The target is a DUF433 domain-containing protein from Cyanophyceae.

Target sequence: MTQAGETKRQNFNVTPEQEAQIEWLREALGATSAKEAILRAVSVLFTLKEYTQKGFKVALVKPDEQVELVIPGLQPPTQTEWKYLVERPHPWRRQLYVKGRRLLAATVWQDMLVNELSLDATAENFALPVDAVVEIIRYCEANQELLQMEADEERRRLEEKGVTIEPTPAR

Starting minibinder sequence: GRVLGIRNLSDDRINIKLLYKDWIYNVNAYLEDYFDDLEDEVADIIRILYIVIPVISYRDLLRIFEESEDYVLRELREIREERRQ

In silico complex, binder last:
């Protein structure tokens, strides 16, 4: 916590274009000084960063139009670089696959949970390094809402399209 | 186990017969047309079988389809040719 009455000076150089942007923003915000305009911008960015850390994306919305803003440094944690997981093109799935495989991370995670497997048993069953299984668990726990949404979509598609199964003895 | 057959049922449906642990599973499934790569189509089939056959392990499915790979890919190519006409 800062002590009452103490301030700290901040100095930085700006280009002529940056100076014009700051002045434009000062006027647009109704700020009395460049300092005030800059500190309001910092406050806005701080707020956006807090929400994107919670998984939100930033978008601009007006009636009949919505545009997502892709701002460096303001991406949800799912933008984390993964060692064993990768995006693959798919019409409606956004969840990650195991690198080099056509295997969803969620498939490994669910198989482990349903069958109450250890890390080592899961790694053996899927022919993966144990470190990959650890990363899969971390990813799936951090993205449960996405995984649930896509599991619901998959269930809806299977129910709508119809899949039937008839087991019979091999004899 | 092994894949006993894959057949075209209609414009967007296939039949898969799978021998697994003394049972023959006769599965009719919707197969979407958005896959360019036959290996992606096989992966989708494996996932469907894993979802609908409660006693099957994913490892067993991978082994079965790996051992039947040439047969499965041939049958899927034939189905694609039938549907183009």
């Amino acid at each position: 916590m800062t002590q009452a009455g103490e301030t700290k000076r901040q100095n930085f150089n700006v280009t002529p274009e940056q100076e014009a942007q700051i002045e434009w923003l000062r006027e647009a915000l109704g700020a009395t000084s460049a300092k005030e305009a800059i500190l309001r911008a910092v406050s806005v960015l701080f707020t956006l960063k807090e929400y994107t850390q919670k998984g939100f994306k930033v978008a601009l919305v007006k009636p009949d139009e919505q545009v997502e803003l892709v701002i460096p440094g303001l991406q949800p944690p799912t933008q984390t670089e993964w060692k064993y997981l990768v995006e693959r093109p798919h019409p409606w799935r956004r969840q990650l696959y195991v690198k080099g495989r056509r295997l969803l991370a969620a498939t490994v995670w669910q198989d482990m949970l349903v069958n109450e497997l250890s890390l080592d048993a899961t790694a053996e069953n899927f022919a993966l390094p144990v470190d990959a299984v650890v990363e899969i668990i971390r990813y799936c726990e951090a993205n449960q809402e996405l995984l649930q949404m896509e599991a619901d979509e998959e269930r809806r598609r299977l129910e709508e399209k119809g899949v039937t199964i008839e087991p019979t003895p091999a004899r | 186990g092994r894949v006993l057959g894959i057949r075209n049922l209609s414009d967007d449906r296939i039949n898969i017969k799978l021998l697994y642990k003394d049972w023959i599973y006769n599965v009719n499934a919707y197969l979407e047309d958005y896959f360019d790569d036959l290996e992606d189509e096989v992966a989708d089939i494996i996932r469907i079988l894993y979802i609908v056959i409660p006693v099957i392990s994913y490892r067993d499915l991978l082994r079965i389809f790996e051992e039947s790979e040439d047969y499965v890919l041939r049958e899927l190519r034939e189905i694609r040719e039938e549907r183009r006409q």

Every structure and binding effect here is predicted by computation, not measured in a laboratory.

## Design 1: Trp23Asn and Arg47Asp

The binder's Trp23 rests on target Pro167, Thr168 and Pro169. Its Arg47 lies near target Arg93, touches Leu104, hydrogen-bonds to Thr107 and forms a salt bridge with Glu154. Do Trp23Asn and Arg47Asp help or harm predicted binding?

Result: They harm it greatly. No reliable complex emerges. Losing the large ring or placing an acid beside Glu154 could each be responsible.

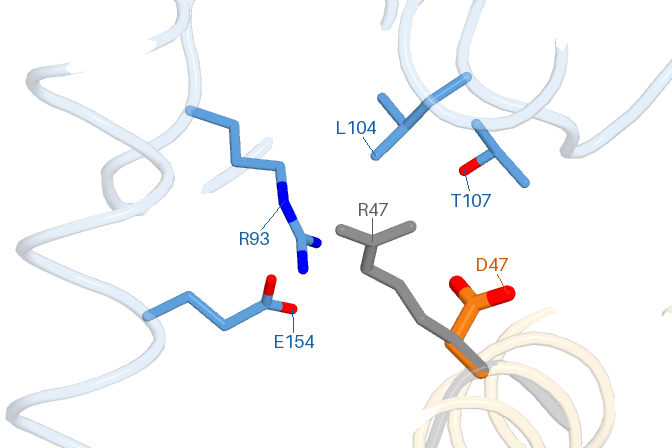
Arg47Asp laid onto the starting pose, old side chain gray and new orange, with target Arg93, Leu104, Thr107 and Glu154 in blue. In every panel, a dashed line is a polar contact in that particular model; the discussion ignores those that don't recur across predictions.

## Design 2: Tyr34Thr

Tyr34, in a binder loop, leans on target Pro91. Does Tyr34Thr push predicted affinity up or down?

Result: Neither, it seems. Threonine also reaches Pro91, so the ring appears dispensable here. The starting design remains the baseline.

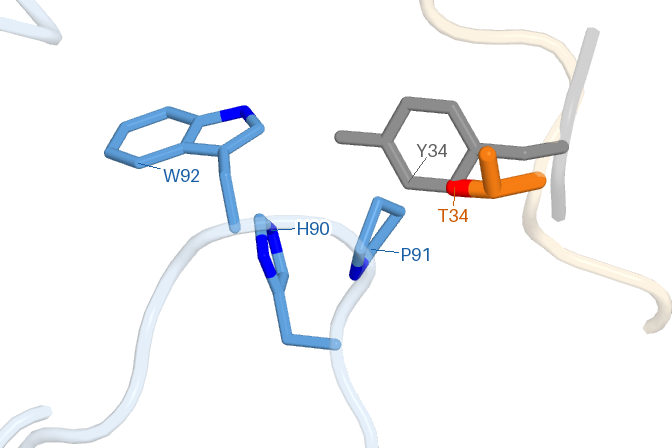
Tyr34Thr beside target His90, Pro91 and Trp92.

## Design 3: Leu19Glu and Tyr25Glu

On neighbouring binder strands, Leu19 grazes target Ala170 and Tyr25 covers Ile165 and Pro167. What is the net effect of Leu19Glu with Tyr25Glu?

Result: A large predicted loss, with no dependable pose. Charged side chains probably suit this nonpolar surface poorly, though neither change is tested alone.

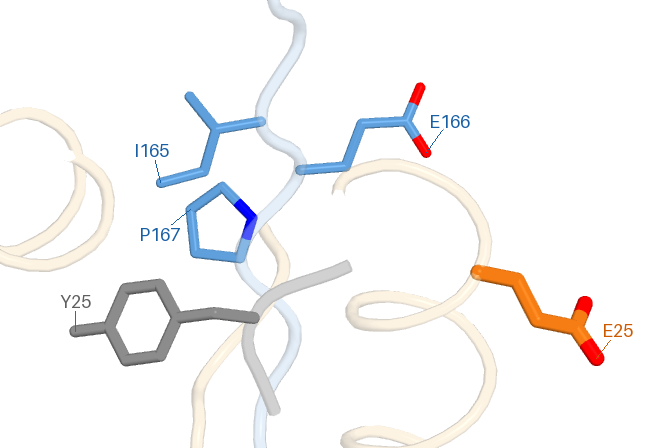
Tyr25Glu laid onto the starting pose, with target Ile165, Glu166 and Pro167.

## Design 4: Tyr58Gly

Tyr58, in the binder's second helix, sits against target Leu103, Thr107 and Phe126. Does Tyr58Gly help or harm?

Result: It helps predicted binding greatly and becomes the baseline. The Gly58 backbone hydrogen-bonds to target Asp111. Binder Phe35 gains contact with target His90, and Val42 with Arg102, although Asp37 and Asp40 lose their salt bridges to Arg102. Removing the ring may let the helix settle closer.

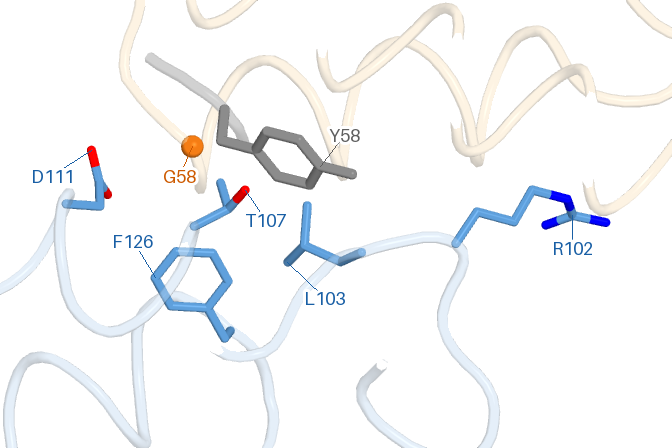
Tyr58Gly among target Arg102, Leu103, Thr107, Asp111 and Phe126.

## Design 5: Asn28Thr and Val52Ala

Asn28, on the binder's third strand, pairs backbones with target Thr164. Val52, in the first helix, touches target Val163 and Ile165. Do Asn28Thr and Val52Ala move affinity up or down?

Result: Up, by prediction, and both enter the baseline. Thr28 pairs with target Gly162 and Ala52 meets Leu158, so the paired strands have slid by two residues. Binder Tyr34 also gains target Pro89 and His90, and Tyr50 hydrogen-bonds to Asp111. The new alignment may fit better, but neither change can claim sole credit.

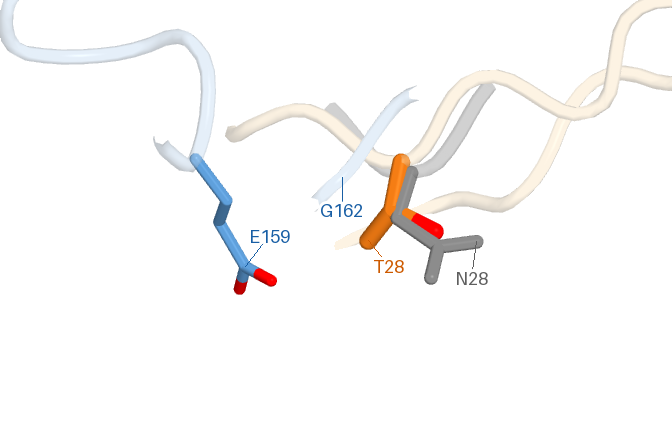
Asn28Thr, with the old binder laid onto the new pose, near target Glu159 and Gly162.

## Design 6: Tyr30Ser

Further along that binder strand, Tyr30 only brushes target Arg157. What is the net effect of Tyr30Ser?

Result: A predicted loss. Serine touches target Lys161, while binder Tyr34 leaves Pro89. The ring may help position the following loop, though its own slight contact explains little.

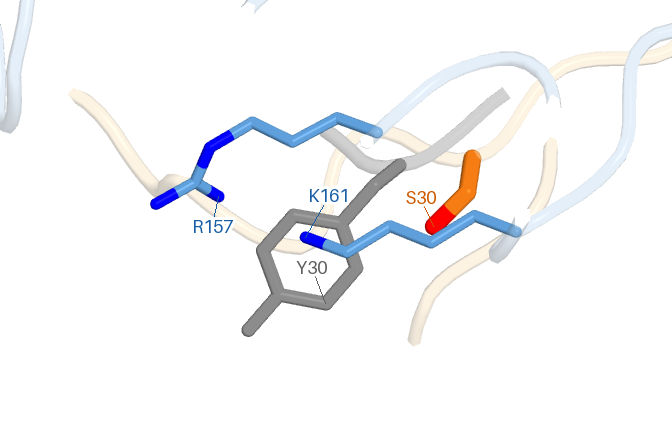
Tyr30Ser near target Arg157 and Lys161.

## Design 7: Ile24Asn and Phe35Gln

The binder's Ile24 pairs backbones with target Glu166 and touches Thr168, while Phe35 lies on His90 and Pro91. Do Ile24Asn and Phe35Gln help or harm?

Result: They harm predicted binding badly. Asn24 pairs with target Thr168, as in the starting alignment, and Gln35 scarcely reaches His90 or Pro91. Weaker loop packing and the slipped strand may both contribute.

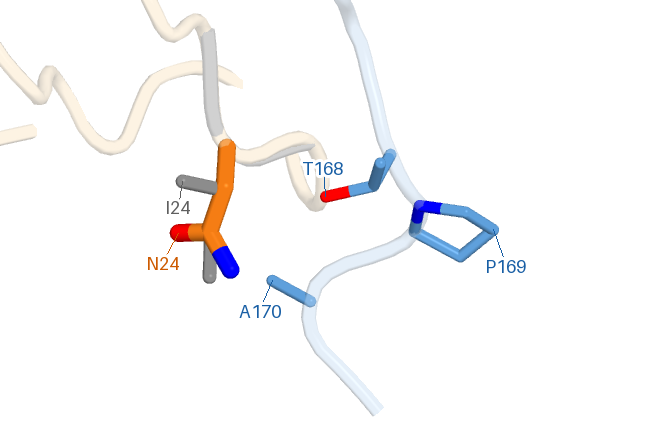
Ile24Asn, with the old binder laid onto the new pose, beside target Thr168, Pro169 and Ala170.

## Design 8: Glu39Val

Glu39, in the binder's first helix, forms a salt bridge with target Arg102. Does Glu39Val send affinity up or down?

Result: Down, in the prediction. Valine touches Arg102 but cannot balance its charge, a likely cost. Binder Glu32 and Tyr34 also lose contacts along target Pro89 to Pro91, and new salt bridges elsewhere do not compensate.

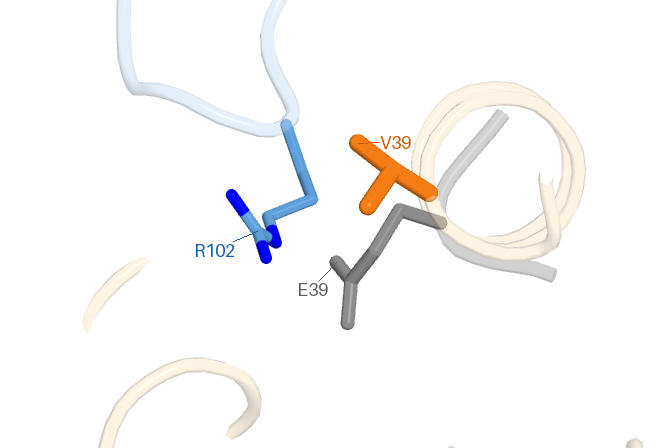
Glu39Val beside target Arg102.

## Design 9: Asp22Leu and Val42Met

Asp22, in the loop before the binder's third strand, pairs backbones with target Thr168. Val42, in the first helix, touches target Arg102. What is the net effect of Asp22Leu with Val42Met?

Result: A large predicted loss, leaving no trustworthy pose. Leucine might disfavor the turn, or methionine might crowd Arg102; the causes cannot be separated.

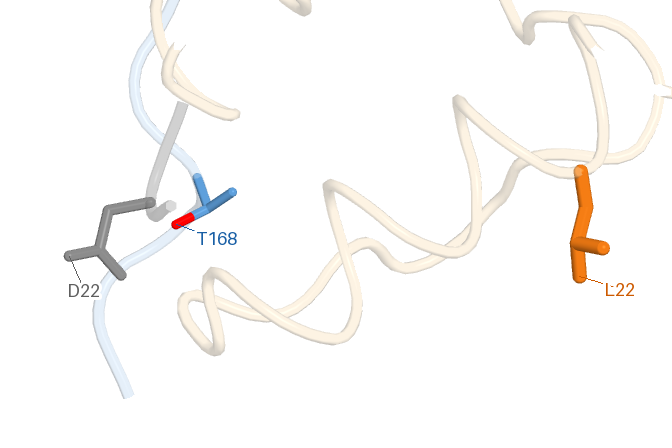
Asp22Leu laid onto the baseline's pose, beside target Thr168.

## Design 10: Ser57Lys

Ser57, just before the binder's second helix, lightly touches target Asp111 and Asn115. Does Ser57Lys help or harm?

Result: It harms predicted binding severely. Lysine forms no salt bridge with Asp111 and merely grazes target Asn125, while binder Glu32 and Tyr34 lose distant contacts. Perhaps a long side chain disturbs the helix's seating, but the local contacts do not settle it.

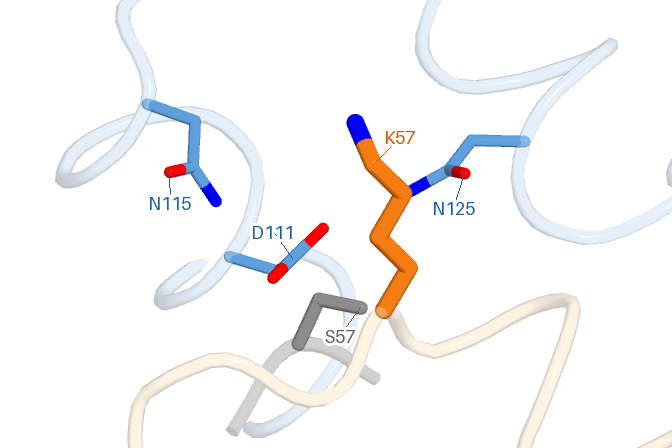
Ser57Lys near target Asp111, Asn115 and Asn125.

## Design 11: Leu62Glu

Leu62, in the binder's second helix, rests on target Leu103 and Phe126. Does Leu62Glu push affinity up or down?

Result: Up, as modelled, making this the baseline. Glutamate keeps the Leu103 contact and adds a salt bridge to target Arg101. Its carbon stem and charged tip probably suit a spot where nonpolar and basic residues meet. Binder Leu19 also gains contact with target Thr168, although Arg47 loses a hydrogen bond to Gln110.

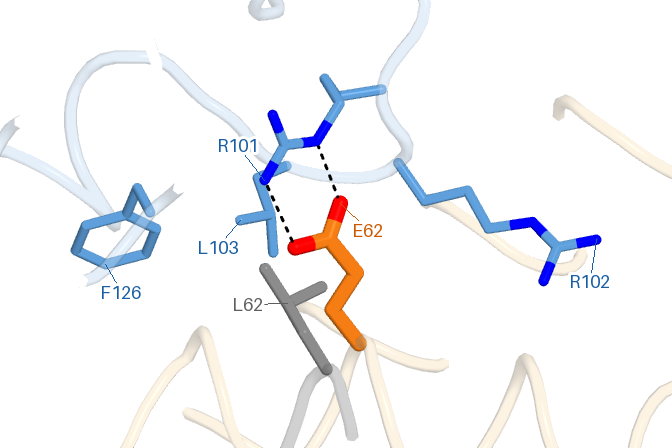
Leu62Glu among target Arg101, Arg102, Leu103 and Phe126.

## Design 12: Ile24Val and Glu69Asp

The binder's Ile24 touches target Glu166 and Thr168, and its second-helix Glu69 forms a salt bridge with Arg102. What is the net effect of Ile24Val with Glu69Asp?

Result: Essentially none is predicted, so the baseline stays. Val24 loses Thr168 but remains paired with Glu166, and Asp69 keeps the salt bridge. The shorter side chains apparently preserve what matters.

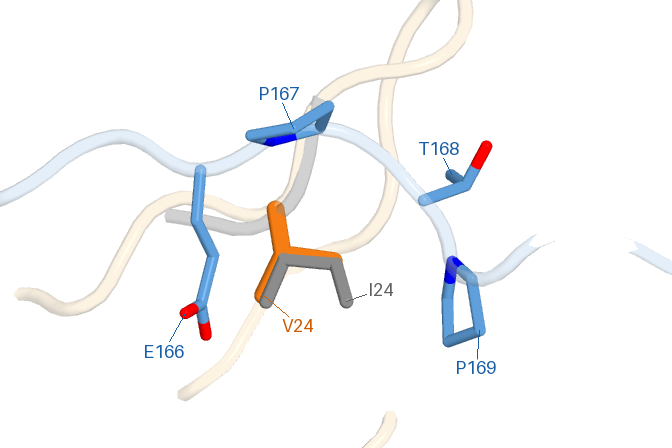
Ile24Val beside target Glu166, Pro167, Thr168 and Pro169.

## Design 13: Val27Thr and Ala43Pro

The binder's strand residue Val27 touches target Val163, and its first-helix Ala43 nestles against Arg88, Tyr97 and Arg102. Do Val27Thr and Ala43Pro help or harm?

Result: Neither, really, in the prediction, and the baseline stands. The pose shifts, with Thr27 grazing target Thr164 and Pro43 retaining only Arg102. New contacts, including a salt bridge from binder Asp12 to target Lys161, may offset the losses.

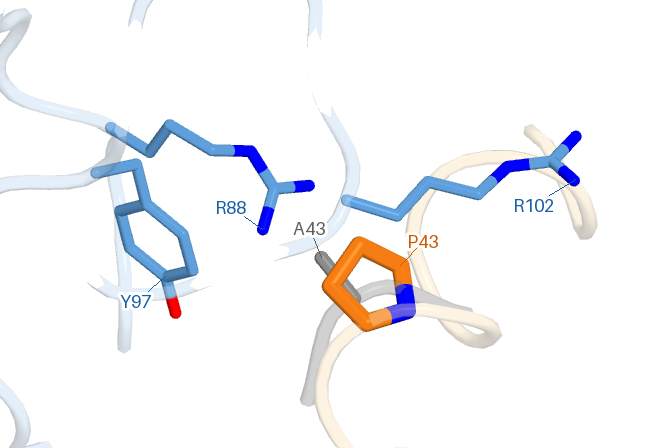
Ala43Pro beside target Arg88, Tyr97 and Arg102.

## Design 14: Ile24Lys

The binder's Ile24 again starts against target Glu166 and Thr168. Does Ile24Lys move affinity up or down?

Result: Neither direction is predicted, and isoleucine stays. Lysine touches Thr168 and keeps the backbone pairing with Glu166, without forming a salt bridge. The backbone seems to matter more here than the side chain.

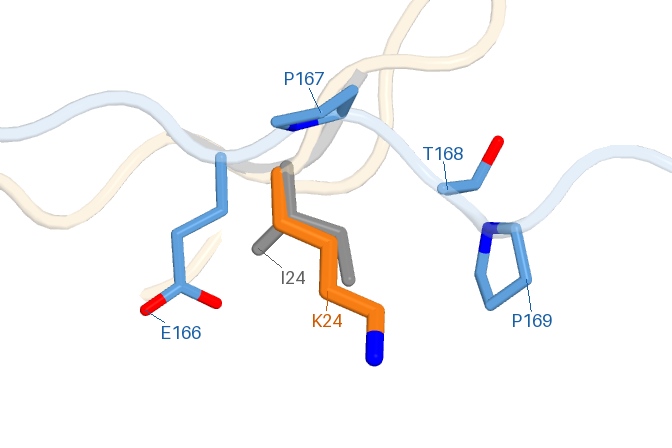
Ile24Lys beside target Glu166, Pro167, Thr168 and Pro169.

## Design 15: Trp23Tyr

The binder's Trp23 now lies over target Ile165, Glu166 and Pro167. What is the net effect of Trp23Tyr?

Result: No appreciable predicted effect, so tryptophan stays. Tyrosine still covers Ile165 and Pro167, suggesting that a smaller aromatic ring suffices.

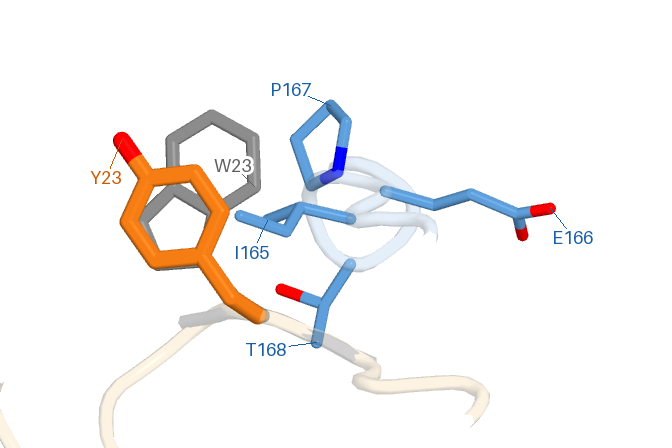
Trp23Tyr against target Ile165, Glu166, Pro167 and Thr168.

## Design 16: Ile24Leu and Tyr50Asp

The binder's Ile24 pairs with target Glu166. Tyr50, in its first helix, lies on target Thr107 and Gln110 and hydrogen-bonds to Asp111. Do Ile24Leu and Tyr50Asp help or harm?

Result: They harm predicted binding greatly. Asp50 hardly reaches Thr107, and Leu24 slips to pair with target Thr168. Since position 24 accepts valine and lysine, suspicion falls on replacing the ring with an acid near Asp111, though leucine is not cleared.

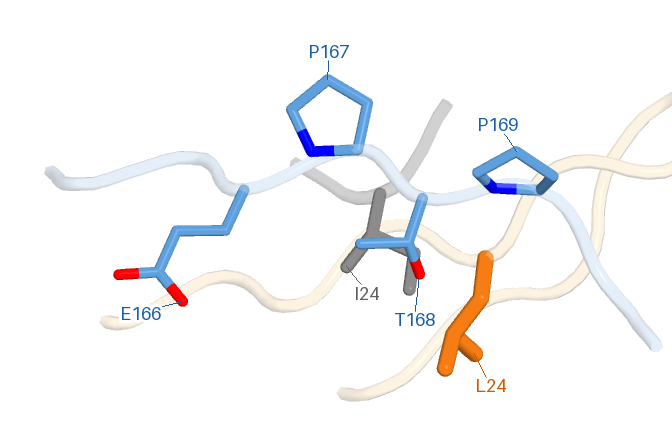
Ile24Leu beside target Glu166, Pro167, Thr168 and Pro169.

## Design 17: Ser57Leu and Glu69Leu

The binder's Ser57 brushes target Asp111, and Glu69 pairs its charge with Arg102. Do Ser57Leu and Glu69Leu send affinity up or down?

Result: Far down, by prediction. Leu57 makes only glancing contacts, Leu69 touches Arg102 without a salt bridge, and binder Asp22 slips from target Thr168 to Ala170. Either the lost charge or the bulk at 57, where lysine also fares poorly, could explain it.

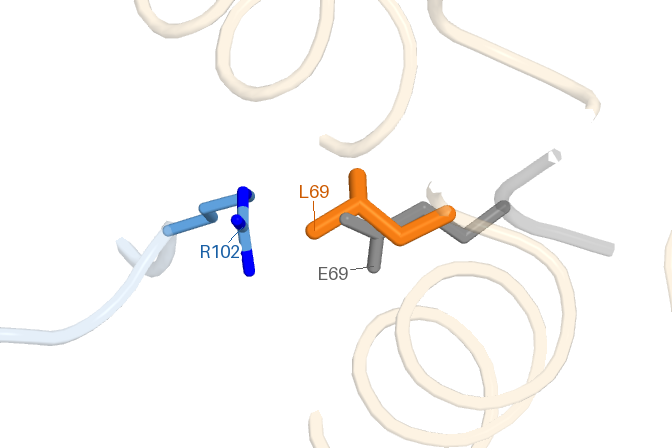
Glu69Leu beside target Arg102.

## Design 18: Gly58Tyr

The backbone of the binder's Gly58 hydrogen-bonds to target Asp111. What is the net effect of Gly58Tyr?

Result: A large predicted loss. Tyrosine touches target Leu103 and Phe126 and hydrogen-bonds to the backbone of Arg102 and Leu103. Yet the Asp111 bond disappears, the pose shifts, and binder Asp22 returns to target Ala170. The ring probably gains local contacts at the expense of the overall fit.

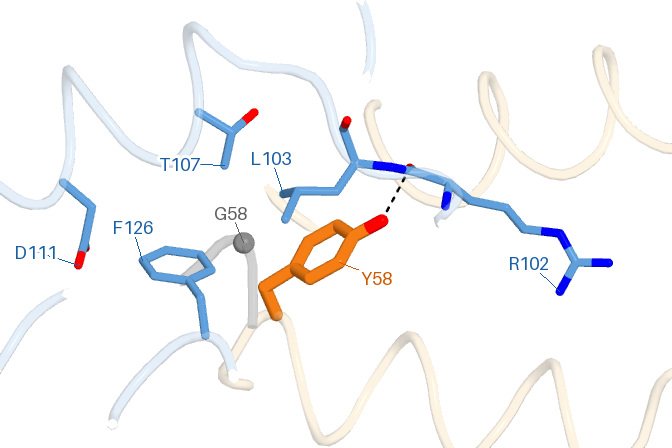
Gly58Tyr among target Arg102, Leu103, Thr107, Asp111 and Phe126.

## What this target wants

The best overall is design 11, carrying Asn28Thr, Val52Ala, Tyr58Gly and Leu62Glu, and it is predicted to bind far better than the start.

Final sequence: GRVLGIRNLSDDRINIKLLYKDWIYNVTAYLEDYFDDLEDEVADIIRILYIAIPVISGRDLERIFEESEDYVLRELREIREERRQ

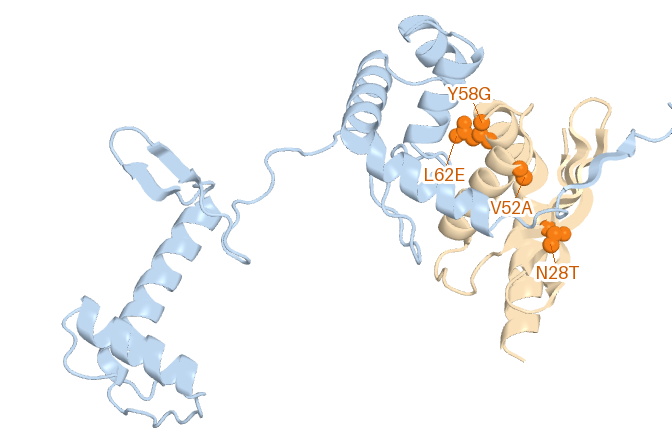
The final complex, target pale blue and binder pale orange, with side chains that differ from the start as orange spheres.

The predictions favor a binder strand that pairs with the target's, with binder positions 22, 24, 26 and 28 opposite target Thr168, Glu166, Thr164 and Gly162. Aromatic rings at binder positions 23 and 25 cover target Ile165 and Pro167, while 24 tolerates some variety. Tyrosine beats serine at 30, and the binder's Tyr34 and Phe35 lie on the target loop around His90 and Pro91.

On the binder's helices, the predictions favor acids facing the target's arginines: Glu39 and Glu69 toward Arg102, and Glu62 toward Arg101. Aspartate also appears to serve at 69. Binder Arg47 meets target Glu154 and Tyr50 meets Asp111, though both are tested only in paired changes. Near Asp111, small residues are favored, with serine at binder position 57 and especially glycine at 58.

The predictions argue against bulk at 57 or 58 and against removing the charge at 39. Less certainly, they disfavor acids at 25, 47 or 50 and small or polar replacements for the rings at 23 and 35.